Interviewer: The target is a bacterial DUF86 domain-containing protein.

Target sequence: MNARRLRQLDYVGHMIDAIRLVHGYVEGTSREEFFADRKTQQAVILNILVLGEAATQLGNAYPEWAEQHSEVPWRSMRGMRNRLAHGYFEINLEVVWDTIKMSLPELEEKLAKVLHETPYREDL

Starting nanobody sequence: EVQLVESGGGVVQPGGSLRLSCAASGFTLSYSFSYWYRQAAGIERELIASIITPNAIEYVKSVKGRFTISRDNSENTMYLQMNSLRAEDTGLYYCATIPSVPPGAPRRQHWGQGTLVTVSS

Backbone model:
């Protein structure tokens, strides 16, 4: 049972959390080790899917706010699942690895900047 | 129970330095989003620095290059190193944090009570 409706920064926080989990799972892991480690692959893929779902829900719930933060590639994030897989549940591990190494660090930086520029405040 | 306790405030001359601490209990800082705010008399509380991840640290222009935010996960403590202090840095300094929560849960920001910094000649 959800206690409260999620705010914009709740979704951003969940996106950042997902990225940080992926970085933790592959910390110290070579590409070859990742390709041989099905448990880590599945944990990474789950969090990339969470990232895309959070972006989708944010865009549906707060479309104007998302547009005000167009420095974040919301549309690309929503399509992340489709970039990872083709056909009958086939996962392209090279795309997954490239996402981890090339896309997620830049996305993390952009999302963190949103949290800095739009402080999540409760009344004192 | 989530608690944040600031310490390290005091009186210092312009150009001096102070190190503020924010000790956390009731949760683990390492996965939280952490912030320093300050409030001068008659002014709204302003964000001055954040550490969202170990690789995502931001500062407002007025403190960039002079202040350094950091976190020691083994002590569950966040710090603000303040160098080259100016009179306009005088104010009450608050730490704030947003602890990690399960996916889909709402998040809450928690505040310390503040520590006073006075920069006077």
């Amino acid at each position: 049972m959800n206690a409260r409706r999620l705010r914009q920064l709740d979704y951003v926080g969940h996106m950042i959390d997902a990225i940080r989990l992926v970085h933790g799972y592959v910390e110290g892991t070579s590409r070859e080790e990742f390709f041989a480690d099905r448990k880590t692959q599945q944990a990474v893929i789950l969090n990339i899917l969470v990232l895309g779902e959070a972006a989708t829900q944010l865009g549906n719930a707060y479309p104007e706010w998302a547009e005000q933060h167009s420095e974040v590639p919301w549309r690309s994030m929503r399509g992340m699942r489709n970039r990872l897989a083709h056909g009958y549940f086939e996962i392209n591990l090279e795309v997954v690895w490239d996402t981890i190494k090339m896309s997620l660090p830049e996305l993390e930086e952009k999302l963190a900047k949103v949290l800095h520029e739009t402080p999540y405040r409760e009344d004192l | 129970e989530v608690q944040l306790v600031e310490s390290g405030g005091g009186v210092v001359q312009p150009g001096g330095s102070l190190r503020l601490s924010c000790a956390a209990s009731g949760f683990t800082l390492s996965y939280s989003f952490s912030y320093w705010y300050r409030q001068a008399a008659g002014i709204e509380r302003e964000l001055i620095a954040s550490i969202i991840t170990p690789n995502a640290i931001e500062y407002v222009k007025s403190v960039k290059g002079r202040f350094t935010i950091s976190r020691d996960n083994s002590e569950n403590t966040m710090y603000l190193q303040m160098n080259s202090l100016r009179a306009e840095d005088t104010g009450l300094y608050y730490c704030a944090t947003i602890p990690s929560v399960p996916p889909g849960a709402p998040r809450r920001q928690h505040w310390g009570q503040g520590t006073l910094v006075t920069v006077s000649s």

Designer: Every structure and binding effect here is computed, not measured.

Interviewer: Numbering sequentially along each chain, round one puts histidine in place of the binder's Glu58. What happens?

Designer: Glu58, in CDR2, rests against the target's His116. The modelled interface improves, and this becomes the current lead. His58 keeps that contact and adds the target's Ala112 and Lys113, while binder Arg107 gains a hydrogen bond to the backbone of target Gly13. The ring probably covers this helical surface better.

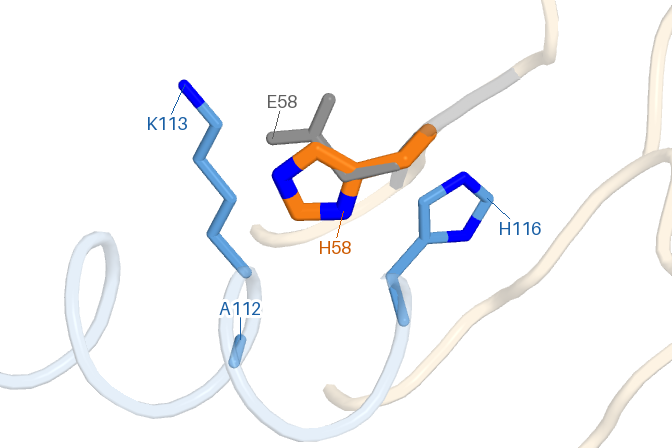
Histidine (orange) in place of Glu58 (gray), with target Ala112, Lys113 and His116 (blue). Each close-up shows one of several predicted models, with close polar atoms joined by dashes; the text counts only contacts that most of the models share.

Interviewer: And asparagine in place of Thr53?

Designer: This CDR2 threonine touches the target's Arg20 and Glu108, hydrogen-bonding to the latter. Predicted affinity is lower, so threonine stays. Asn53 keeps the bond but loses the packing, and binder Ser30 loses its backbone bond to Arg20. Threonine's branched shape may fit more closely.

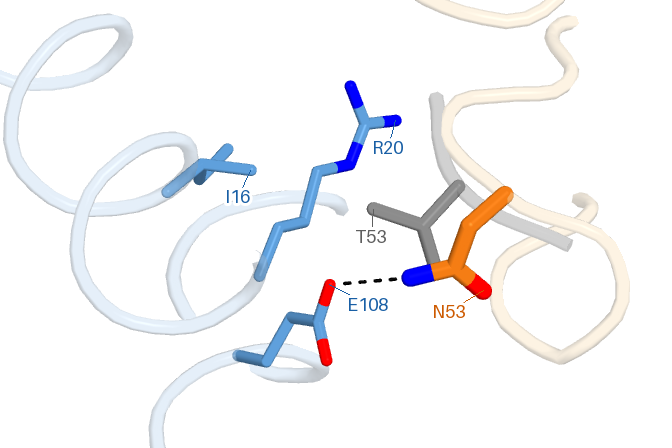
Asparagine in place of Thr53, with target Ile16, Arg20 and Glu108.

Interviewer: What about arginine in place of Pro102?

Designer: Pro102, in CDR3, only grazes the target's His14. The variant is predicted to bind far worse, and no reliable pose emerges. So small a contact cannot explain that; proline's rigidity may shape the loop.

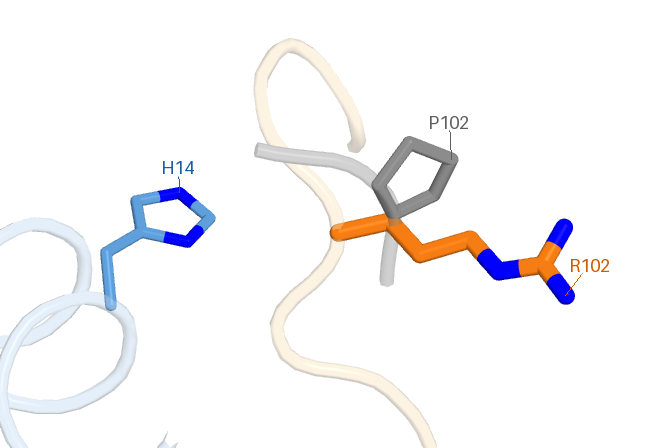
Arginine in place of Pro102, overlaid on the earlier pose, with target His14.

Interviewer: Serine in place of Phe33?

Designer: Phe33, in CDR1, lies against the target's Gly13, Ile16 and Leu115. The mutation is expected to reduce affinity. Ser33 hydrogen-bonds to target Arg20, and binder Ser100 to target Asp17, but the ring's packing disappears, along with contacts from binder Ser30, Thr53 and Arg107. New polar bonds apparently cannot replace the hydrophobic cover.

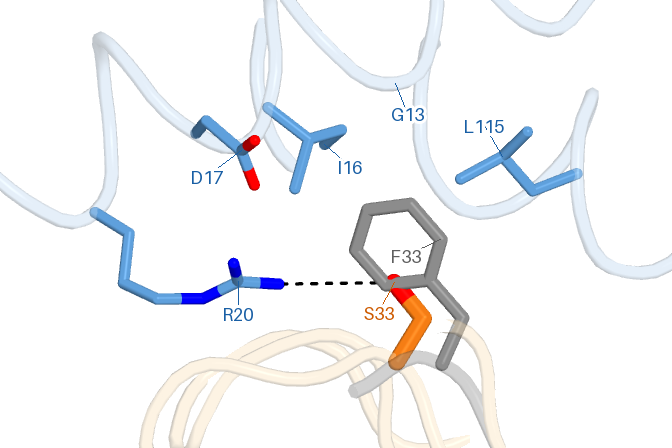
Serine in place of Phe33, with target Gly13, Ile16, Arg20 and Leu115.

Interviewer: How does valine in place of Tyr35 fare?

Designer: This CDR1 tyrosine just brushes the target's Leu115. The modelled interface deteriorates sharply, leaving the binder's position uncertain. Direct contacts don't account for it, though the ring might support neighbouring binder residues.

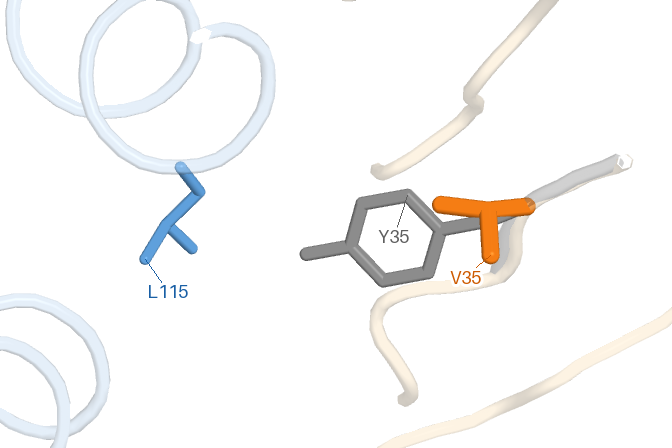
Valine in place of Tyr35, overlaid on the earlier pose, with target Leu115.

Interviewer: Tyrosine in place of Arg108?

Designer: Arg108, in CDR3, has no consistent target contact in the current lead. The mutation is predicted to destabilize the complex. Tyr108 reaches target Asn2, but binder Pro106 leaves target Leu6, and binder Arg107 loses a backbone bond to target Arg7. The new contact may pull the loop out of position.

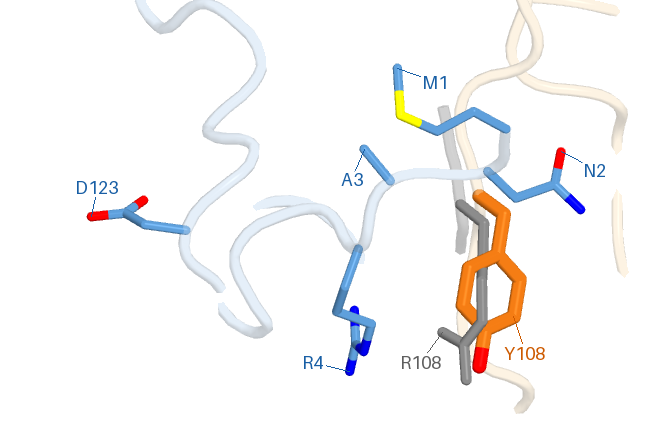
Tyrosine in place of Arg108, with target Met1 through Arg4 and Asp123.

Interviewer: What does aspartate in place of Tyr59 do?

Designer: Tyr59, in CDR2, makes marginal contact with the target's His116. Predicted affinity is lower. Asp59 is equally peripheral, and although binder Ser100 gains a bond to target Asp17, the same Pro106 and Arg107 contacts are lost as in the previous round. The effect seems indirect.

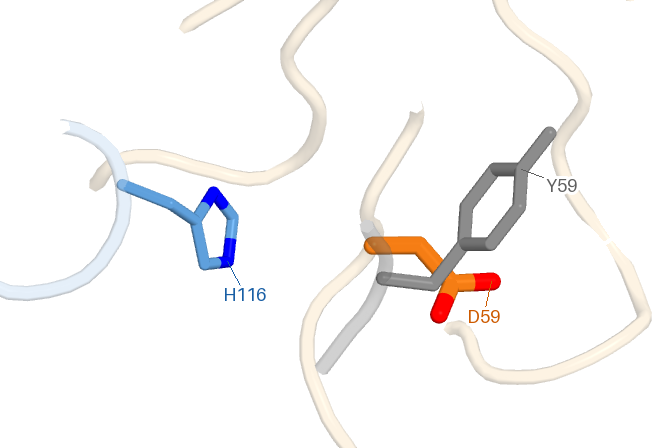
Aspartate in place of Tyr59, with target His116.

Interviewer: Glutamine in place of Ile52?

Designer: Ile52, in CDR2, sits against the target's Ala112 and Leu115. This is expected to reduce affinity greatly, and it yields no dependable pose. A polar amide probably suits those nonpolar side chains poorly.

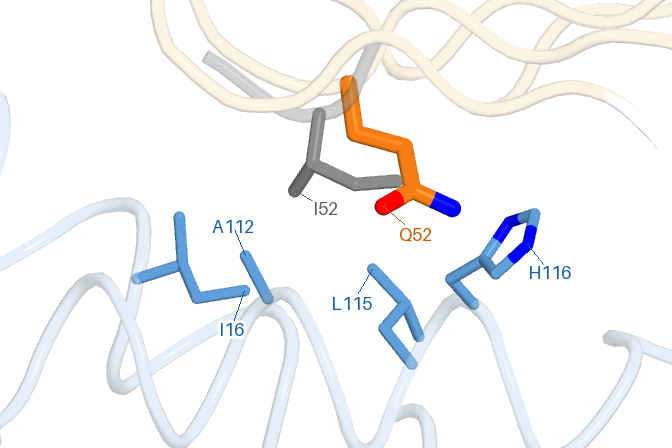
Glutamine in place of Ile52, with target Ile16, Ala112, Leu115 and His116.

Interviewer: And tyrosine in place of Phe33?

Designer: The phenylalanine covers the target's Gly13, Ile16 and Leu115. With tyrosine, the design is predicted to bind far worse and cannot be placed with confidence. The patch may offer the extra hydroxyl neither room nor a partner.

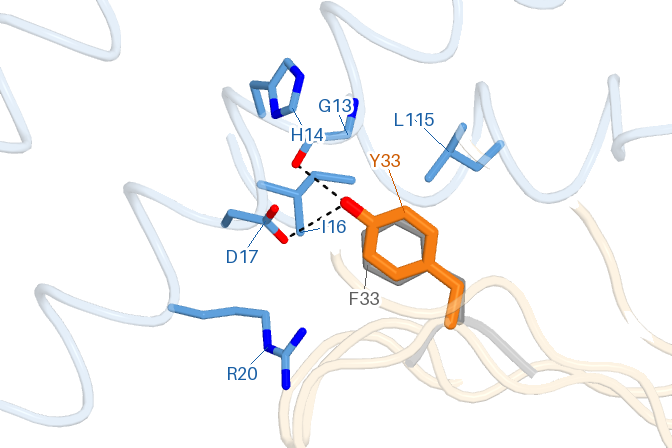
Tyrosine in place of Phe33, with target Gly13, Ile16, Asp17 and Leu115.

Interviewer: Lysine in place of Ile52?

Designer: The isoleucine still contacts target Ala112 and Leu115. The modelled interface deteriorates severely, with no settled arrangement. Burying a charge there is probably costly, and together with glutamine it suggests this position needs a hydrophobic residue.

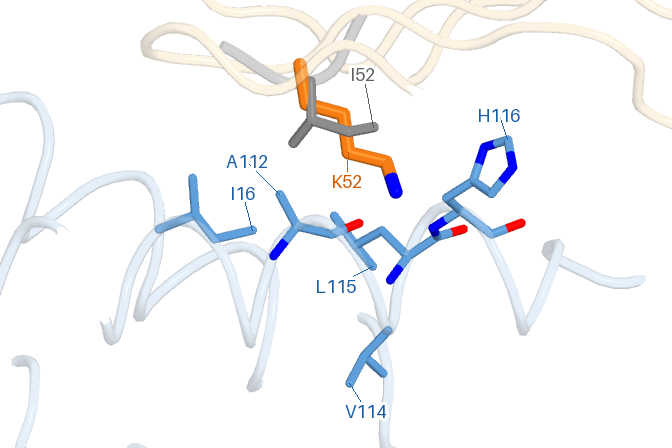
Lysine in place of Ile52, overlaid on the earlier pose, with target Ile16, Ala112 and Leu115.

Interviewer: What about proline in place of Ser50?

Designer: Ser50, in CDR2, touches and hydrogen-bonds to the target's His116. Proline is predicted to destabilize the complex greatly, leaving no trustworthy pose. It removes the hydroxyl and may also distort the binder's strand.

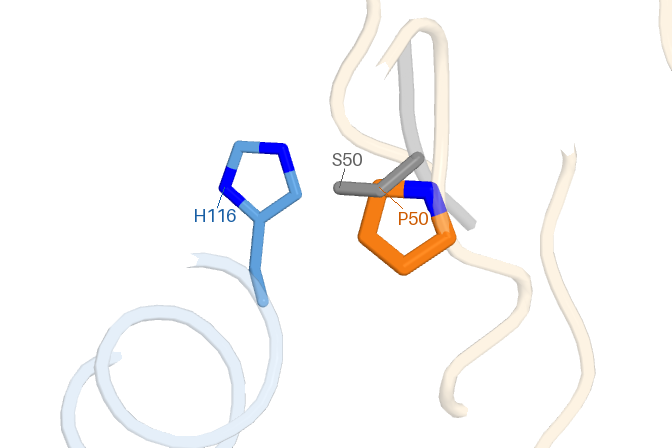
Proline in place of Ser50, with target His116.

Interviewer: Threonine in place of Tyr31?

Designer: In the current lead, this CDR1 tyrosine hardly reaches the target's Arg20. Predicted affinity is higher, so Thr31 is carried forward with His58. Thr31 nestles against Arg20, while binder Ser30 and Thr53 lose their contacts with it, and His58 gains a hydrogen bond to target Glu109. The smaller side chain may sit more comfortably beside the arginine.

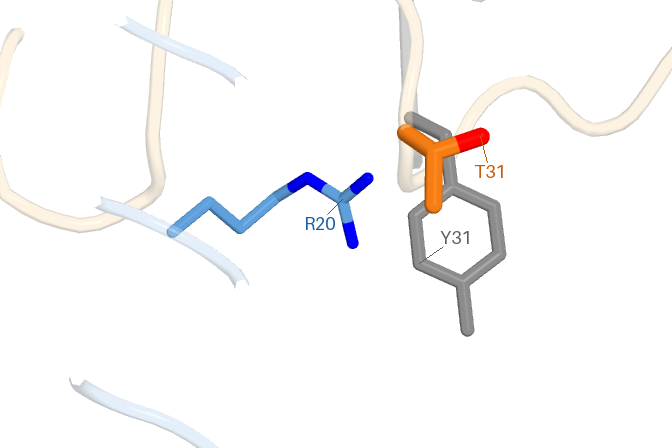
Threonine in place of Tyr31, with target Arg20.

Interviewer: On that background, what does tyrosine in place of Phe33 do?

Designer: Phe33 still meets target Gly13, Ile16 and Leu115. Predicted affinity is again far lower, without a reliable pose. The repeat suggests that the difficulty lies with the hydroxyl itself.

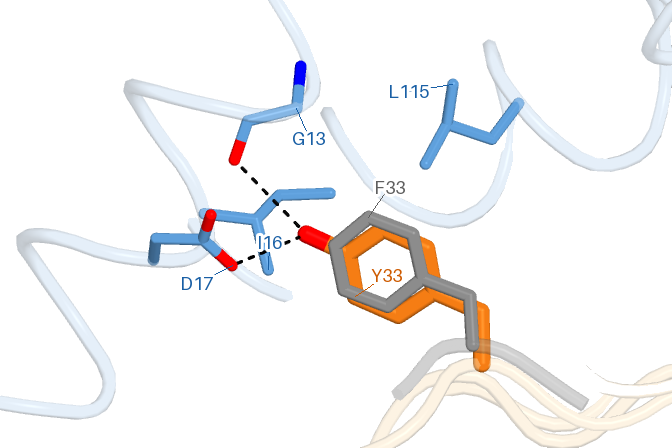
Tyrosine in place of Phe33, with target Gly13, Ile16, Asp17 and Leu115.

Interviewer: Alanine in place of Ser50?

Designer: The serine lies against target His116 and hydrogen-bonds to it. This variant is predicted to bind much worse, and its placement is unresolved. Alanine essentially just removes the hydroxyl, so losing that bond could explain both this result and proline's.

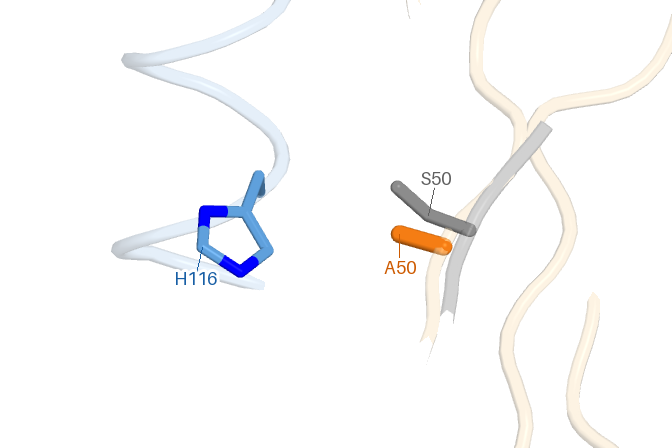
Alanine in place of Ser50, with target His116.

Interviewer: And alanine in place of Thr53?

Designer: Thr53 now directs both its packing and its hydrogen bond at target Glu108. The modelled interface deteriorates greatly. Ala53 only skims the target's Glu108 and Arg20, and binder Thr31 loses its packing against Arg20, although binder Ile52 gains a backbone bond there. Asparagine keeps the Glu108 bond and costs less, so bond and shape both seem to matter.

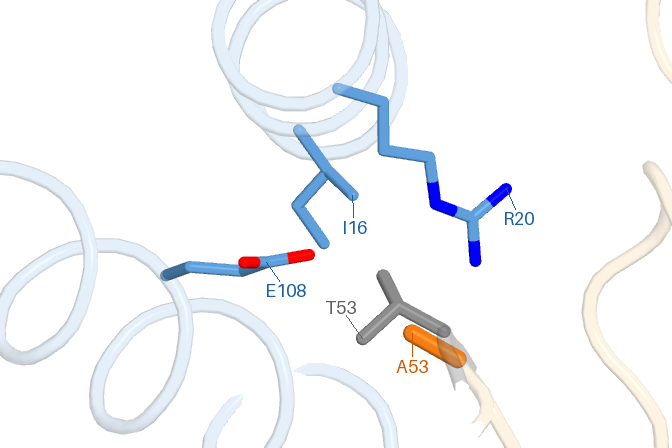
Alanine in place of Thr53, with target Ile16, Arg20 and Glu108.

Interviewer: Leucine in place of Val101?

Designer: Val101, in CDR3, lightly touches the target's His14 and Asp17. Leucine is expected to reduce affinity sharply, though its own contacts are similar. Binder Arg107 gains contacts with His14 but loses its bond to target Gly13, and binder His58 loses its bond to target Glu109. The loop may rearrange, but the size of the effect is unexplained.

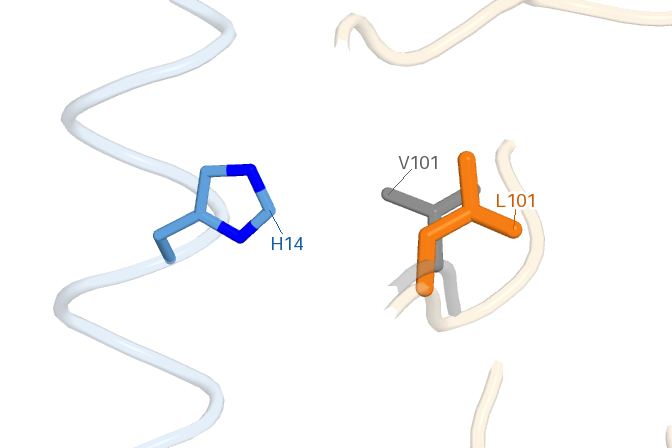
Leucine in place of Val101, with target His14.

Interviewer: What about asparagine in place of Ala56?

Designer: Ala56, in CDR2, scarcely contacts the target's Glu109 and Ala112. The mutation is predicted to stabilize the complex and joins the current lead. Asn56 hydrogen-bonds to target Glu108 and rests on Ala112, although the bond from binder His58 to Glu109 is lost. The amide probably supplies a donor that suits this acidic part of the helix.

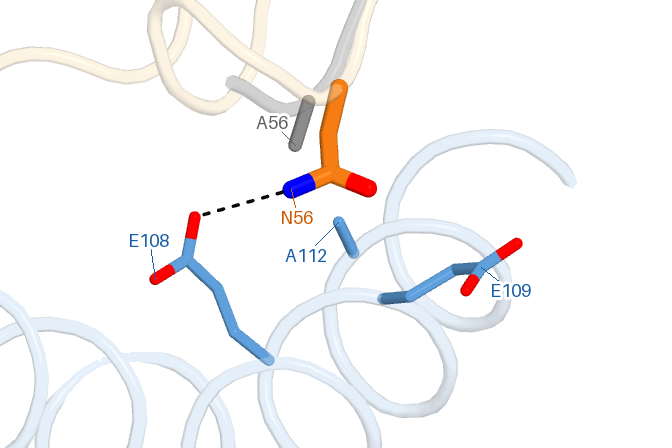
Asparagine in place of Ala56, with target Glu108, Glu109 and Ala112.

Interviewer: And valine in place of Asn56?

Designer: Asn56 has that bond to target Glu108 and the contact with Ala112. Predicted affinity is lower with valine, so asparagine stays. Val56 touches target Glu108, Glu109 and Ala112 but, like alanine, has no side-chain donor. Packing alone appears to be worth less here.

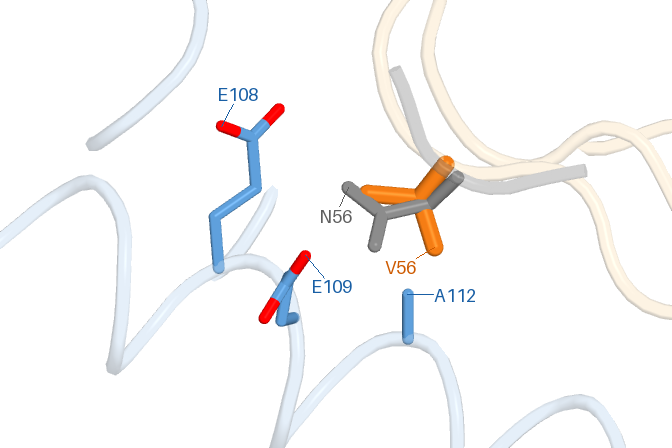
Valine in place of Asn56, with target Glu108, Glu109 and Ala112.

Interviewer: Which design comes out best overall?

Designer: The one with threonine in place of Tyr31, asparagine in place of Ala56 and histidine in place of Glu58. It is predicted to bind far better than the start, and its interface is modelled with confidence.

Its sequence: EVQLVESGGGVVQPGGSLRLSCAASGFTLSTSFSYWYRQAAGIERELIASIITPNNIHYVKSVKGRFTISRDNSENTMYLQMNSLRAEDTGLYYCATIPSVPPGAPRRQHWGQGTLVTVSS

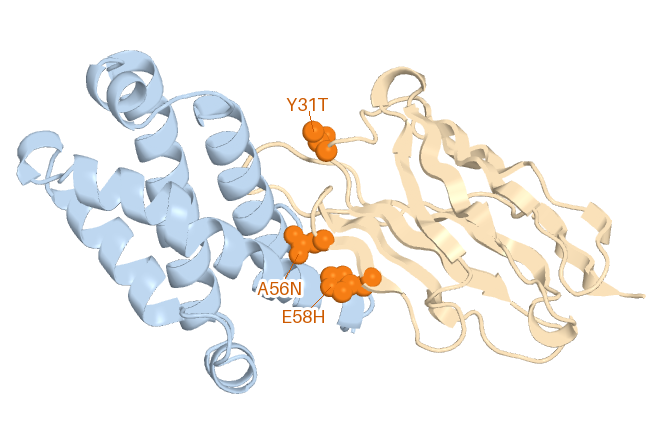
The final complex, with the target pale blue, the binder pale orange and the side chains that differ from the start as orange spheres.

Interviewer: So what does this target want from a binder?

Designer: The predictions favor a hydrophobic centre, with binder Phe33 and Ile52 covering the target's Gly13, Ile16, Ala112 and Leu115. Around it they favor compact hydrogen-bonding side chains: Ser50 for target His116, and Thr53 and Asn56 for target Glu108. Binder Thr31 packs against target Arg20, while His58 and framework Leu47 lie against His116.

They also favor leaving CDR3 intact. Its Arg107 forms a salt bridge with target Asp17, its backbone bonds to target Asp10, His14 and Tyr120, and its Ile98 and Gln109 rest against Tyr120.

They argue against adding polarity at binder positions 33 and 52, or removing hydrogen-bonding groups at 50, 53 and 56. Nor does sparse contact make a residue free to change: the mutations at binder Tyr35, Tyr59, Val101, Pro102 and Arg108 all lower predicted affinity.